Client: The target is a Schlafen AlbA-2 domain-containing protein.

Target sequence: MAESQNVEWKGSWRDEYLKWICGFANAQGGTIYIGMNDNGDVVGVSDSKKLLEDIPNKITQSLGIVVDVNLLSKDGKDYIEINIPEYSTSISYKGVYHYRSGSTKQVLTGPALESFLNGKRGVTWDNMPIPAFTMADVEEPIISRFKELAAKKGRIESSLLEEPKEVLLEKLHLMSGRYLTNAAMMLFTKDPEKWQLGAYVKIGYFETDADLMYQDEVHGSLIELVDRIVELVYLKSKRYYGQIYFS

Starting minibinder: SPNPAVLFVLQDLVEKLRELFKDAPGEPVTVTLIYDGNTDEIVVDVYKGKRRIEQVYSPPLNLDKELR

Predicted starting complex, target first:
Amino acid sequence: MAESQNVEWKGSWRDEYLKWICGFANAQGGTIYIGMNDNGDVVGVSDSKKLLEDIPNKITQSLGIVVDVNLLSKDGKDYIEINIPEYSTSISYKGVYHYRSGSTKQVLTGPALESFLNGKRGVTWDNMPIPAFTMADVEEPIISRFKELAAKKGRIESSLLEEPKEVLLEKLHLMSGRYLTNAAMMLFTKDPEKWQLGAYVKIGYFETDADLMYQDEVHGSLIELVDRIVELVYLKSKRYYGQIYFS
Amino acid sequence: SPNPAVLFVLQDLVEKLRELFKDAPGEPVTVTLIYDGNTDEIVVDVYKGKRRIEQVYSPPLNLDKELR
């Protein structure tokens, strides 16, 4: 792949590249290769196993995003590919907003920062990309359950319900560029927490408006959880039918 | 704004909860879906009259910081 606005080649990893990753995330996304020279030749990295562990952790810890980090090999030399999507929310590195412009990176300040932040406002978590969750991870049985629900309710065009999952998810706006979104992950895998800590539903049970008595956590795909949530609510709410709880 | 497919599934939840409580005696049960654009939270509230009795809310990013 030739170097471009959205592709960077670096000979070795440096923590300063977290600023470049921030810049890609705020702009149009991109790819950084670690272990390539300026001509795009693979020169390799030392201790690739350590880098494969360290790089994703540093990105999560410093930027709060999860990106796709791959270990690749050519002619017995290891190199690393980091795929960064465009994010619908603003990303900072240690409080500084970096933005990829052309083949360079810049720090956003003053009116440019205000305009950038205003453009990112209102984006919901469920619309943000999650590159590690791919179409292969989308489970067909759950797709089938969604299609059955949609057919029963009649709110989704019937011709769309006959499409393969790739077309369905695109038409449902569950893609961000080439990447699936958190919404797709929440809907279409039985284990969304594999990709995102906290990807589960909470149910609060109140004695008074402000007095939370008890809380359940419900884990699994959002589609599969609906009936479980109704069951849990029913069990905790029997007193509203005139039934008496016995201990 | 939340993805339409997520809202579609949550509306199914709302309808099932309304059905669950349709014959409950006393004050009416209302079920509402709320989106808070300031926090990006999606919430389903269940009220008995004016009192909230249940709340179902969307998953947060549940790292080391607690939901507020």

Consultant: All structures and binding outcomes here are computational predictions, not assay results.

Client: Do E54->N and S58->M make the binder stick better?

Consultant: Yes, predicted binding improves. Both sit on the binder's third strand. N54 keeps the hydrogen bond to target S237 but stops packing against Y205 and V233. Binder S58 only grazes target Y200, whereas methionine reaches V201. That hydrophobic contact may help, though neither substitution is tested alone. This mutant becomes the parent.

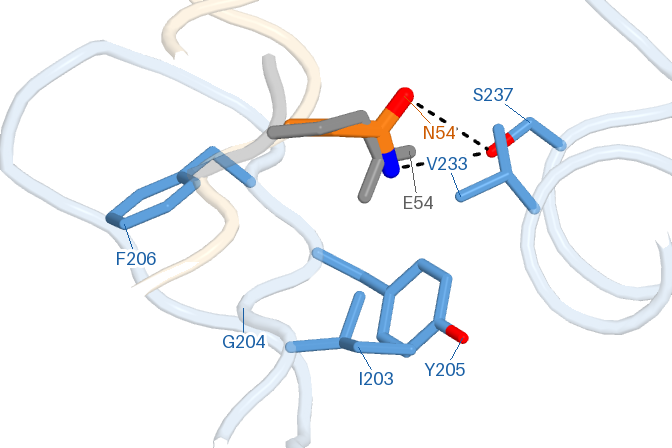
E54->N near target Y205, V233 and S237, with the old side chain gray, the new one orange and target residues blue. In every panel, a dashed line is a polar contact in that particular model; the text goes by what most predictions agree on, which may be fewer bonds.

Client: Does the mutant with D40->W and I53->F show enhanced affinity over the parent?

Consultant: No, predicted affinity is comparable, so the parent stays. On the second strand, W40 trades contact with target T124 and a hydrogen bond to W125 for packing against W125 and M186. Binder F53 keeps its backbone pairing with target F206 and moves from Y240 to Y241 and Y245. The larger rings seem merely to exchange contacts.

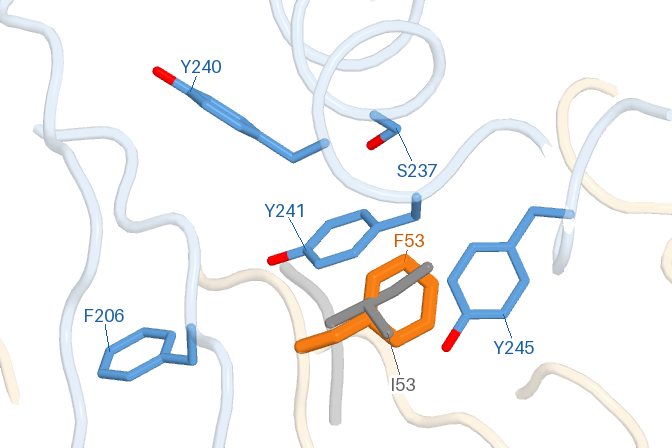
I53->F near target F206, Y240, Y241 and Y245.

Client: So if I introduce D40->G, does binding go down?

Consultant: No, it is predicted to go up, and G40 is carried forward. Glycine hardly meets target W125, but the binder shifts, bringing its F21 against target S237 and its P25 against target I244 and Y245. Since tryptophan brought no gain in its pair, removing the side chain may let the binder settle better.

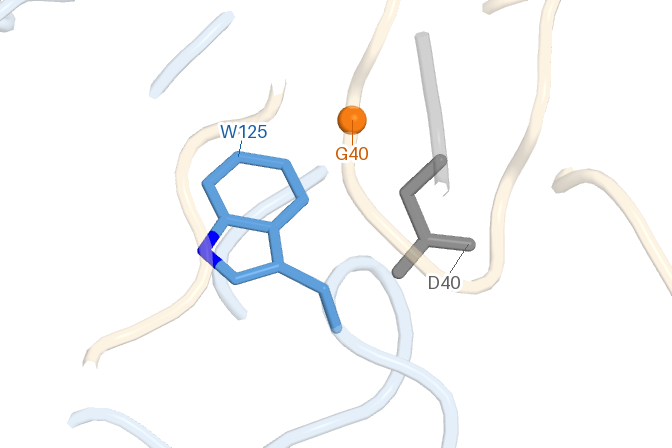
D40->G near target W125, with the old binder laid onto the new pose.

Client: Predict the consequence of P59->D and L63->P for target engagement.

Consultant: Probably stronger engagement, making this the new parent. Both are loop positions, and 59 only skims target G198 either way. The parent's L63 has no lasting contact, whereas P63 rests on target L197 and forms a backbone hydrogen bond to Y200 as the pose shifts. Proline may steady the loop, but the credit cannot be divided.

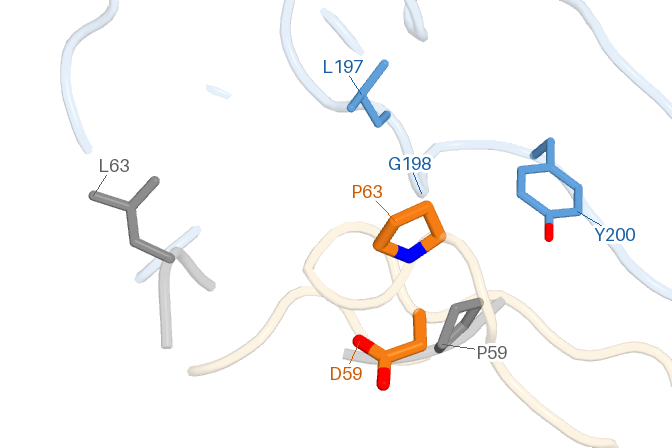
L63->P and P59->D near target L197, G198 and Y200, with the old binder laid onto the new pose.

Client: Is the mutant with L20->V and T39->Y predicted to be the better binder?

Consultant: No, predicted comparable, and neither is kept. On the first helix, the shorter V20 retains target Y234 but loses V233 and Y241. Loop position 39 still only brushes target W125. New contacts elsewhere, with target I244 and Y245, may compensate.

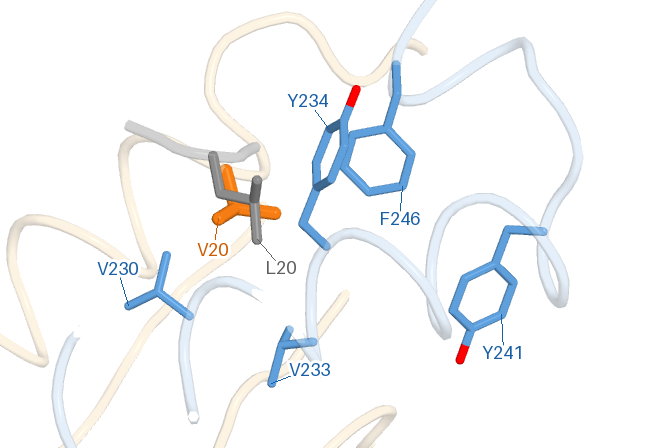
L20->V near target V233, Y234 and Y241.

Client: Do F21->Y and L67->V make the binder stick better?

Consultant: No, modelled binding stays roughly where it was, and the parent stands. On the helix, Y21 adds a hydrogen bond to target S237 while exchanging Y240 and Y241 for Y245 and F246. Near the binder's end, V67 swaps target I203 for F206 and keeps its other partners. Both patches stay covered, which may explain the tie.

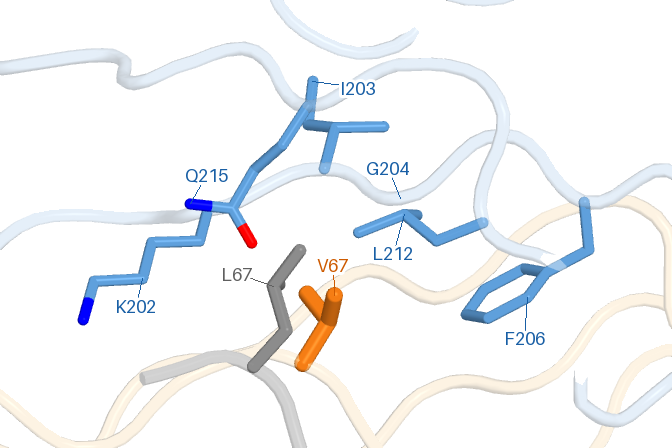
L67->V near target K202, I203, F206, L212 and Q215.

Client: Does combining R51->K and N54->L enhance affinity over the parent?

Consultant: No, computed affinity is comparable, so both are left out. L54 replaces the hydrogen bond to target S237 with packing against I203, Y205 and V233. On the same strand, binder K51 escapes the like charge of target R239 but loses Y240. These gains and losses may cancel.

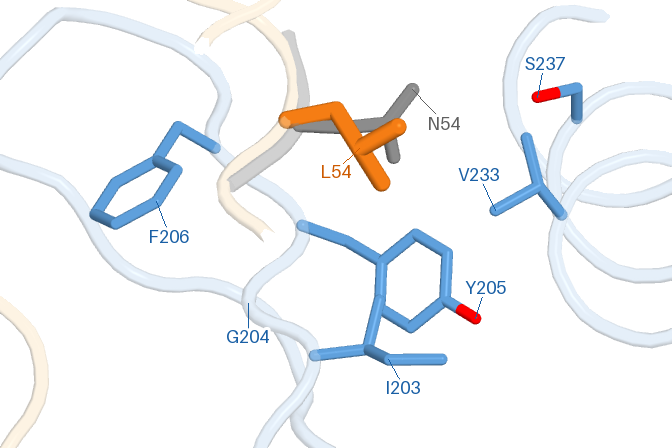
N54->L near target I203, Y205, V233 and S237.

Client: So if I introduce E15->T, does binding go down?

Consultant: No, it is predicted to hold steady, and the parent keeps E15. This helix glutamate forms salt bridges with target K153 and R155, while neutral threonine scarcely reaches K153. The bridges apparently add little, perhaps because water competes for the charges.

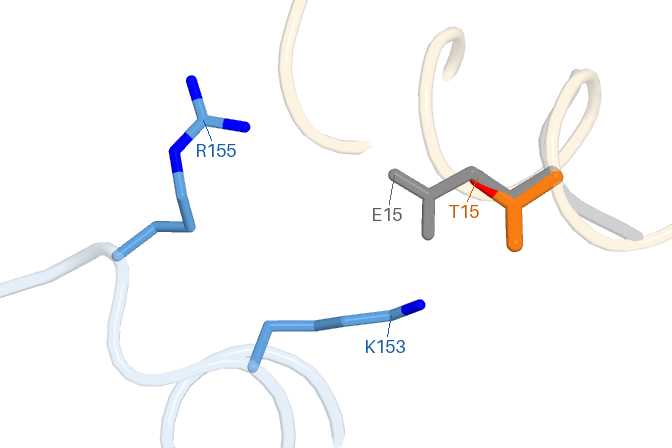
E15->T near target K153 and R155.

Client: Predict the consequence of P4->S and D12->K for engagement.

Consultant: Probably no change, so neither helix substitution is adopted. Position 4 has little contact before or after. K12 gives up the salt bridge to target K153 and the packing on L149. The contacts do not explain why this charge reversal is tolerated.

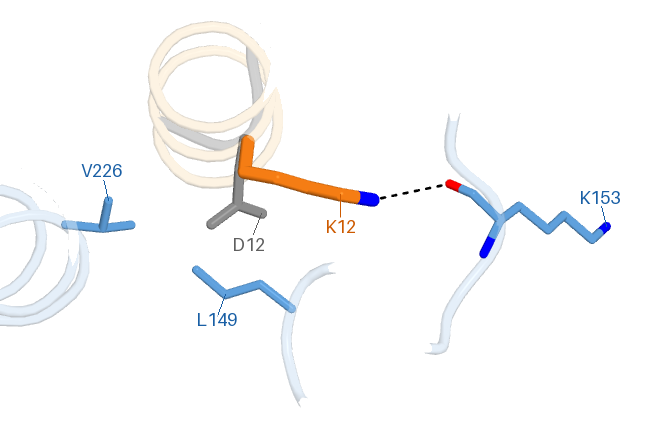
D12->K near target L149, K153 and V226.

Client: Is the E15->D mutant predicted to be the better binder?

Consultant: No, predicted comparable, leaving the parent unchanged. The shorter acid keeps the bridge to target K153 and loses R155, consistent with threonine being tolerated here.

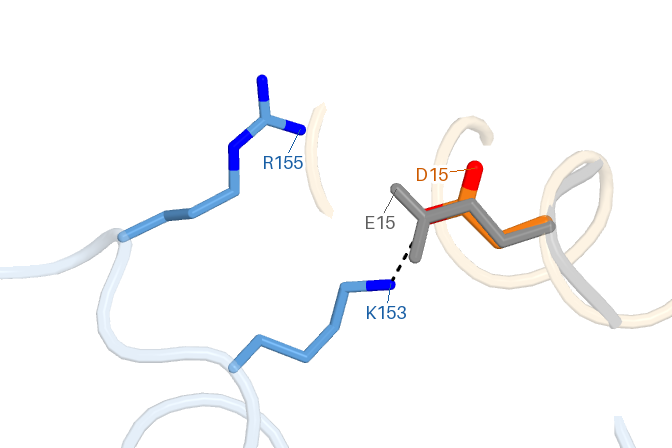
E15->D near target K153 and R155.

Client: Do N3->M and L10->H make the binder stick better?

Consultant: No, predicted binding is far worse, and both are discarded. The parent's loop residue N3 hydrogen-bonds to the backbone of target L172 and H173, and its helix residue L10 lies against target L222. The mutant cannot be placed reliably, so its contacts are unknown. Methionine lacks asparagine's amide, and histidine puts polarity against a hydrophobic patch; either or both could be responsible.

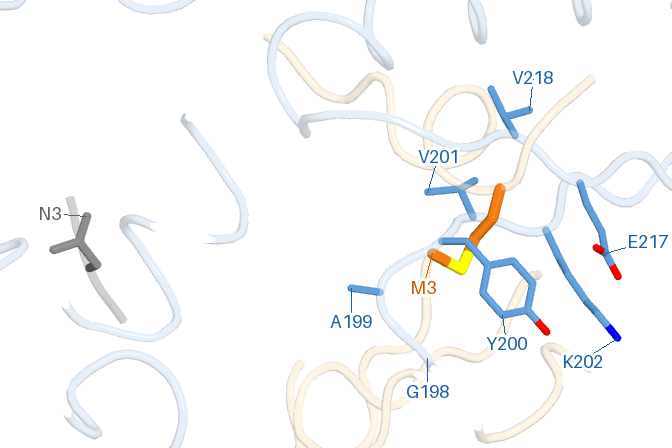
N3->M with the mutant laid onto the parent's pose, showing target G198 to K202, E217 and V218.

Client: Does the mutant with R51->L and Y57->A show enhanced affinity?

Consultant: No, predicted affinity is greatly diminished, so the parent stays. Neither strand position holds a stable contact now: 51 loses target Y240, and 57 loses its backbone pairing with target K202. Binder R52 also loses its hydrogen bonds to target D209. Alanine can still make backbone bonds, so tyrosine may help by favoring the strand's shape, but its role is not isolated.

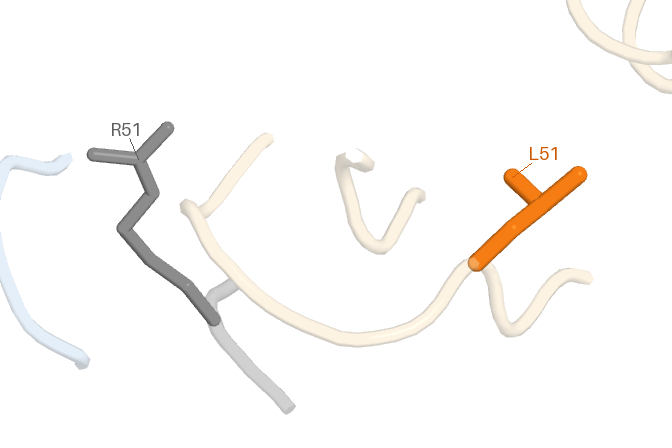
R51->L with the old binder laid onto the new pose and no target residue close enough to draw.

Client: So if I introduce N38->F, does binding go down?

Consultant: No, it is expected to hold steady, and N38 stays. This loop position pairs with target W125 through the backbone in both designs. The ring adds contact with target T124, apparently to little effect.

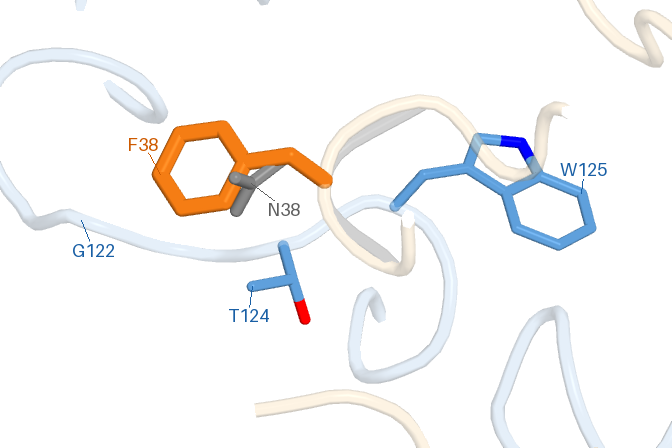
N38->F near target G122, T124 and W125.

Client: Predict the consequence of V6->I for engagement.

Consultant: Probably no change, so V6 remains. On the helix, isoleucine keeps target A183 and L187 and trades M186 for L222. This hydrophobic patch seems to accept an extra carbon without rewarding it.

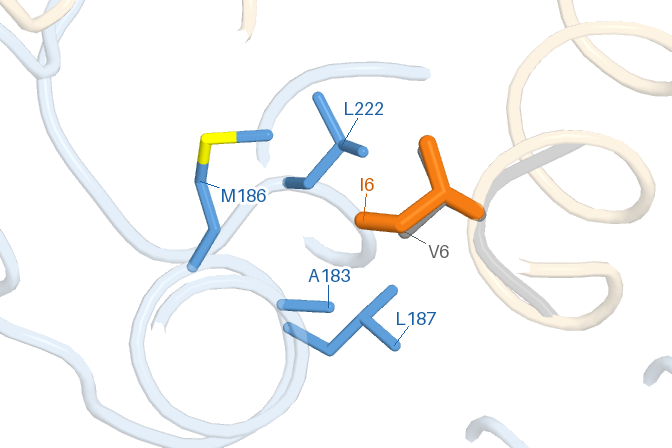
V6->I near target A183, M186, L187 and L222.

Client: Is the mutant with L17->V and R52->K predicted to be the better binder?

Consultant: No, predicted comparable, and neither is retained. On the helix, V17 largely withdraws from target V230 and V233, though binder L20 now covers V230, perhaps compensating. On the strand, K52 keeps target F206 and its own backbone's bond to D209, losing the side-chain bond.

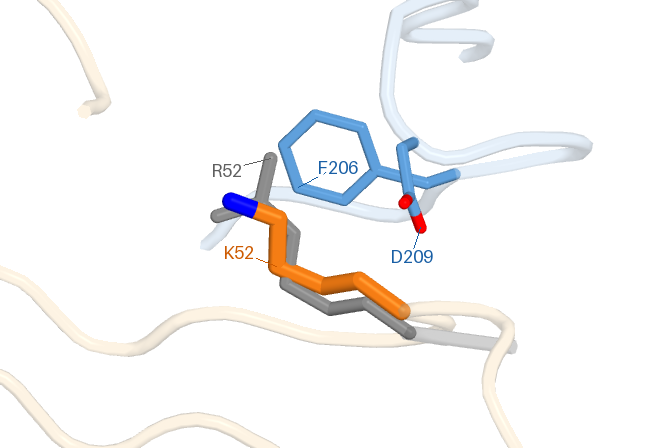
R52->K near target F206 and D209.

Client: Which design ranks best overall?

Consultant: The one carrying D40->G, E54->N, S58->M, P59->D and L63->P. It is predicted to bind far better than the start, with a confidently modelled interface.

Its sequence: SPNPAVLFVLQDLVEKLRELFKDAPGEPVTVTLIYDGNTGEIVVDVYKGKRRINQVYMDPLNPDKELR

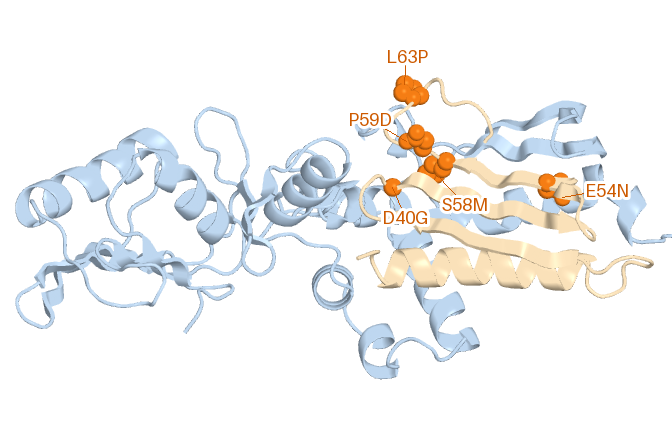
The whole final complex, with the target pale blue, the binder pale orange and side chains that differ from the start as orange spheres.

Client: What does this target want from a binder?

Consultant: The predictions favor a hydrophobic helix face beside a paired strand. Binder A5, V6, F8, V9, L10, L13, L17, L20 and F21 cover the target's helices, including F146, L187, L222 and V233. Binder I53, Q55 and Y57 pair through their backbones with target F206, G204 and K202, while binder N3 supplies an amide to the target backbone.

They also favor glycine at binder position 40, N54 together with hydrophobic M58, and D59 together with rigid P63. The salt bridges from binder 12 and 15 appear dispensable in separate mutants, and added aromatic bulk at 38 to 40 shows no benefit. Avoid N3->M with L10->H, and R51->L with Y57->A: the predictions favor keeping the polar anchor, the hydrophobic face and the strand pairing intact.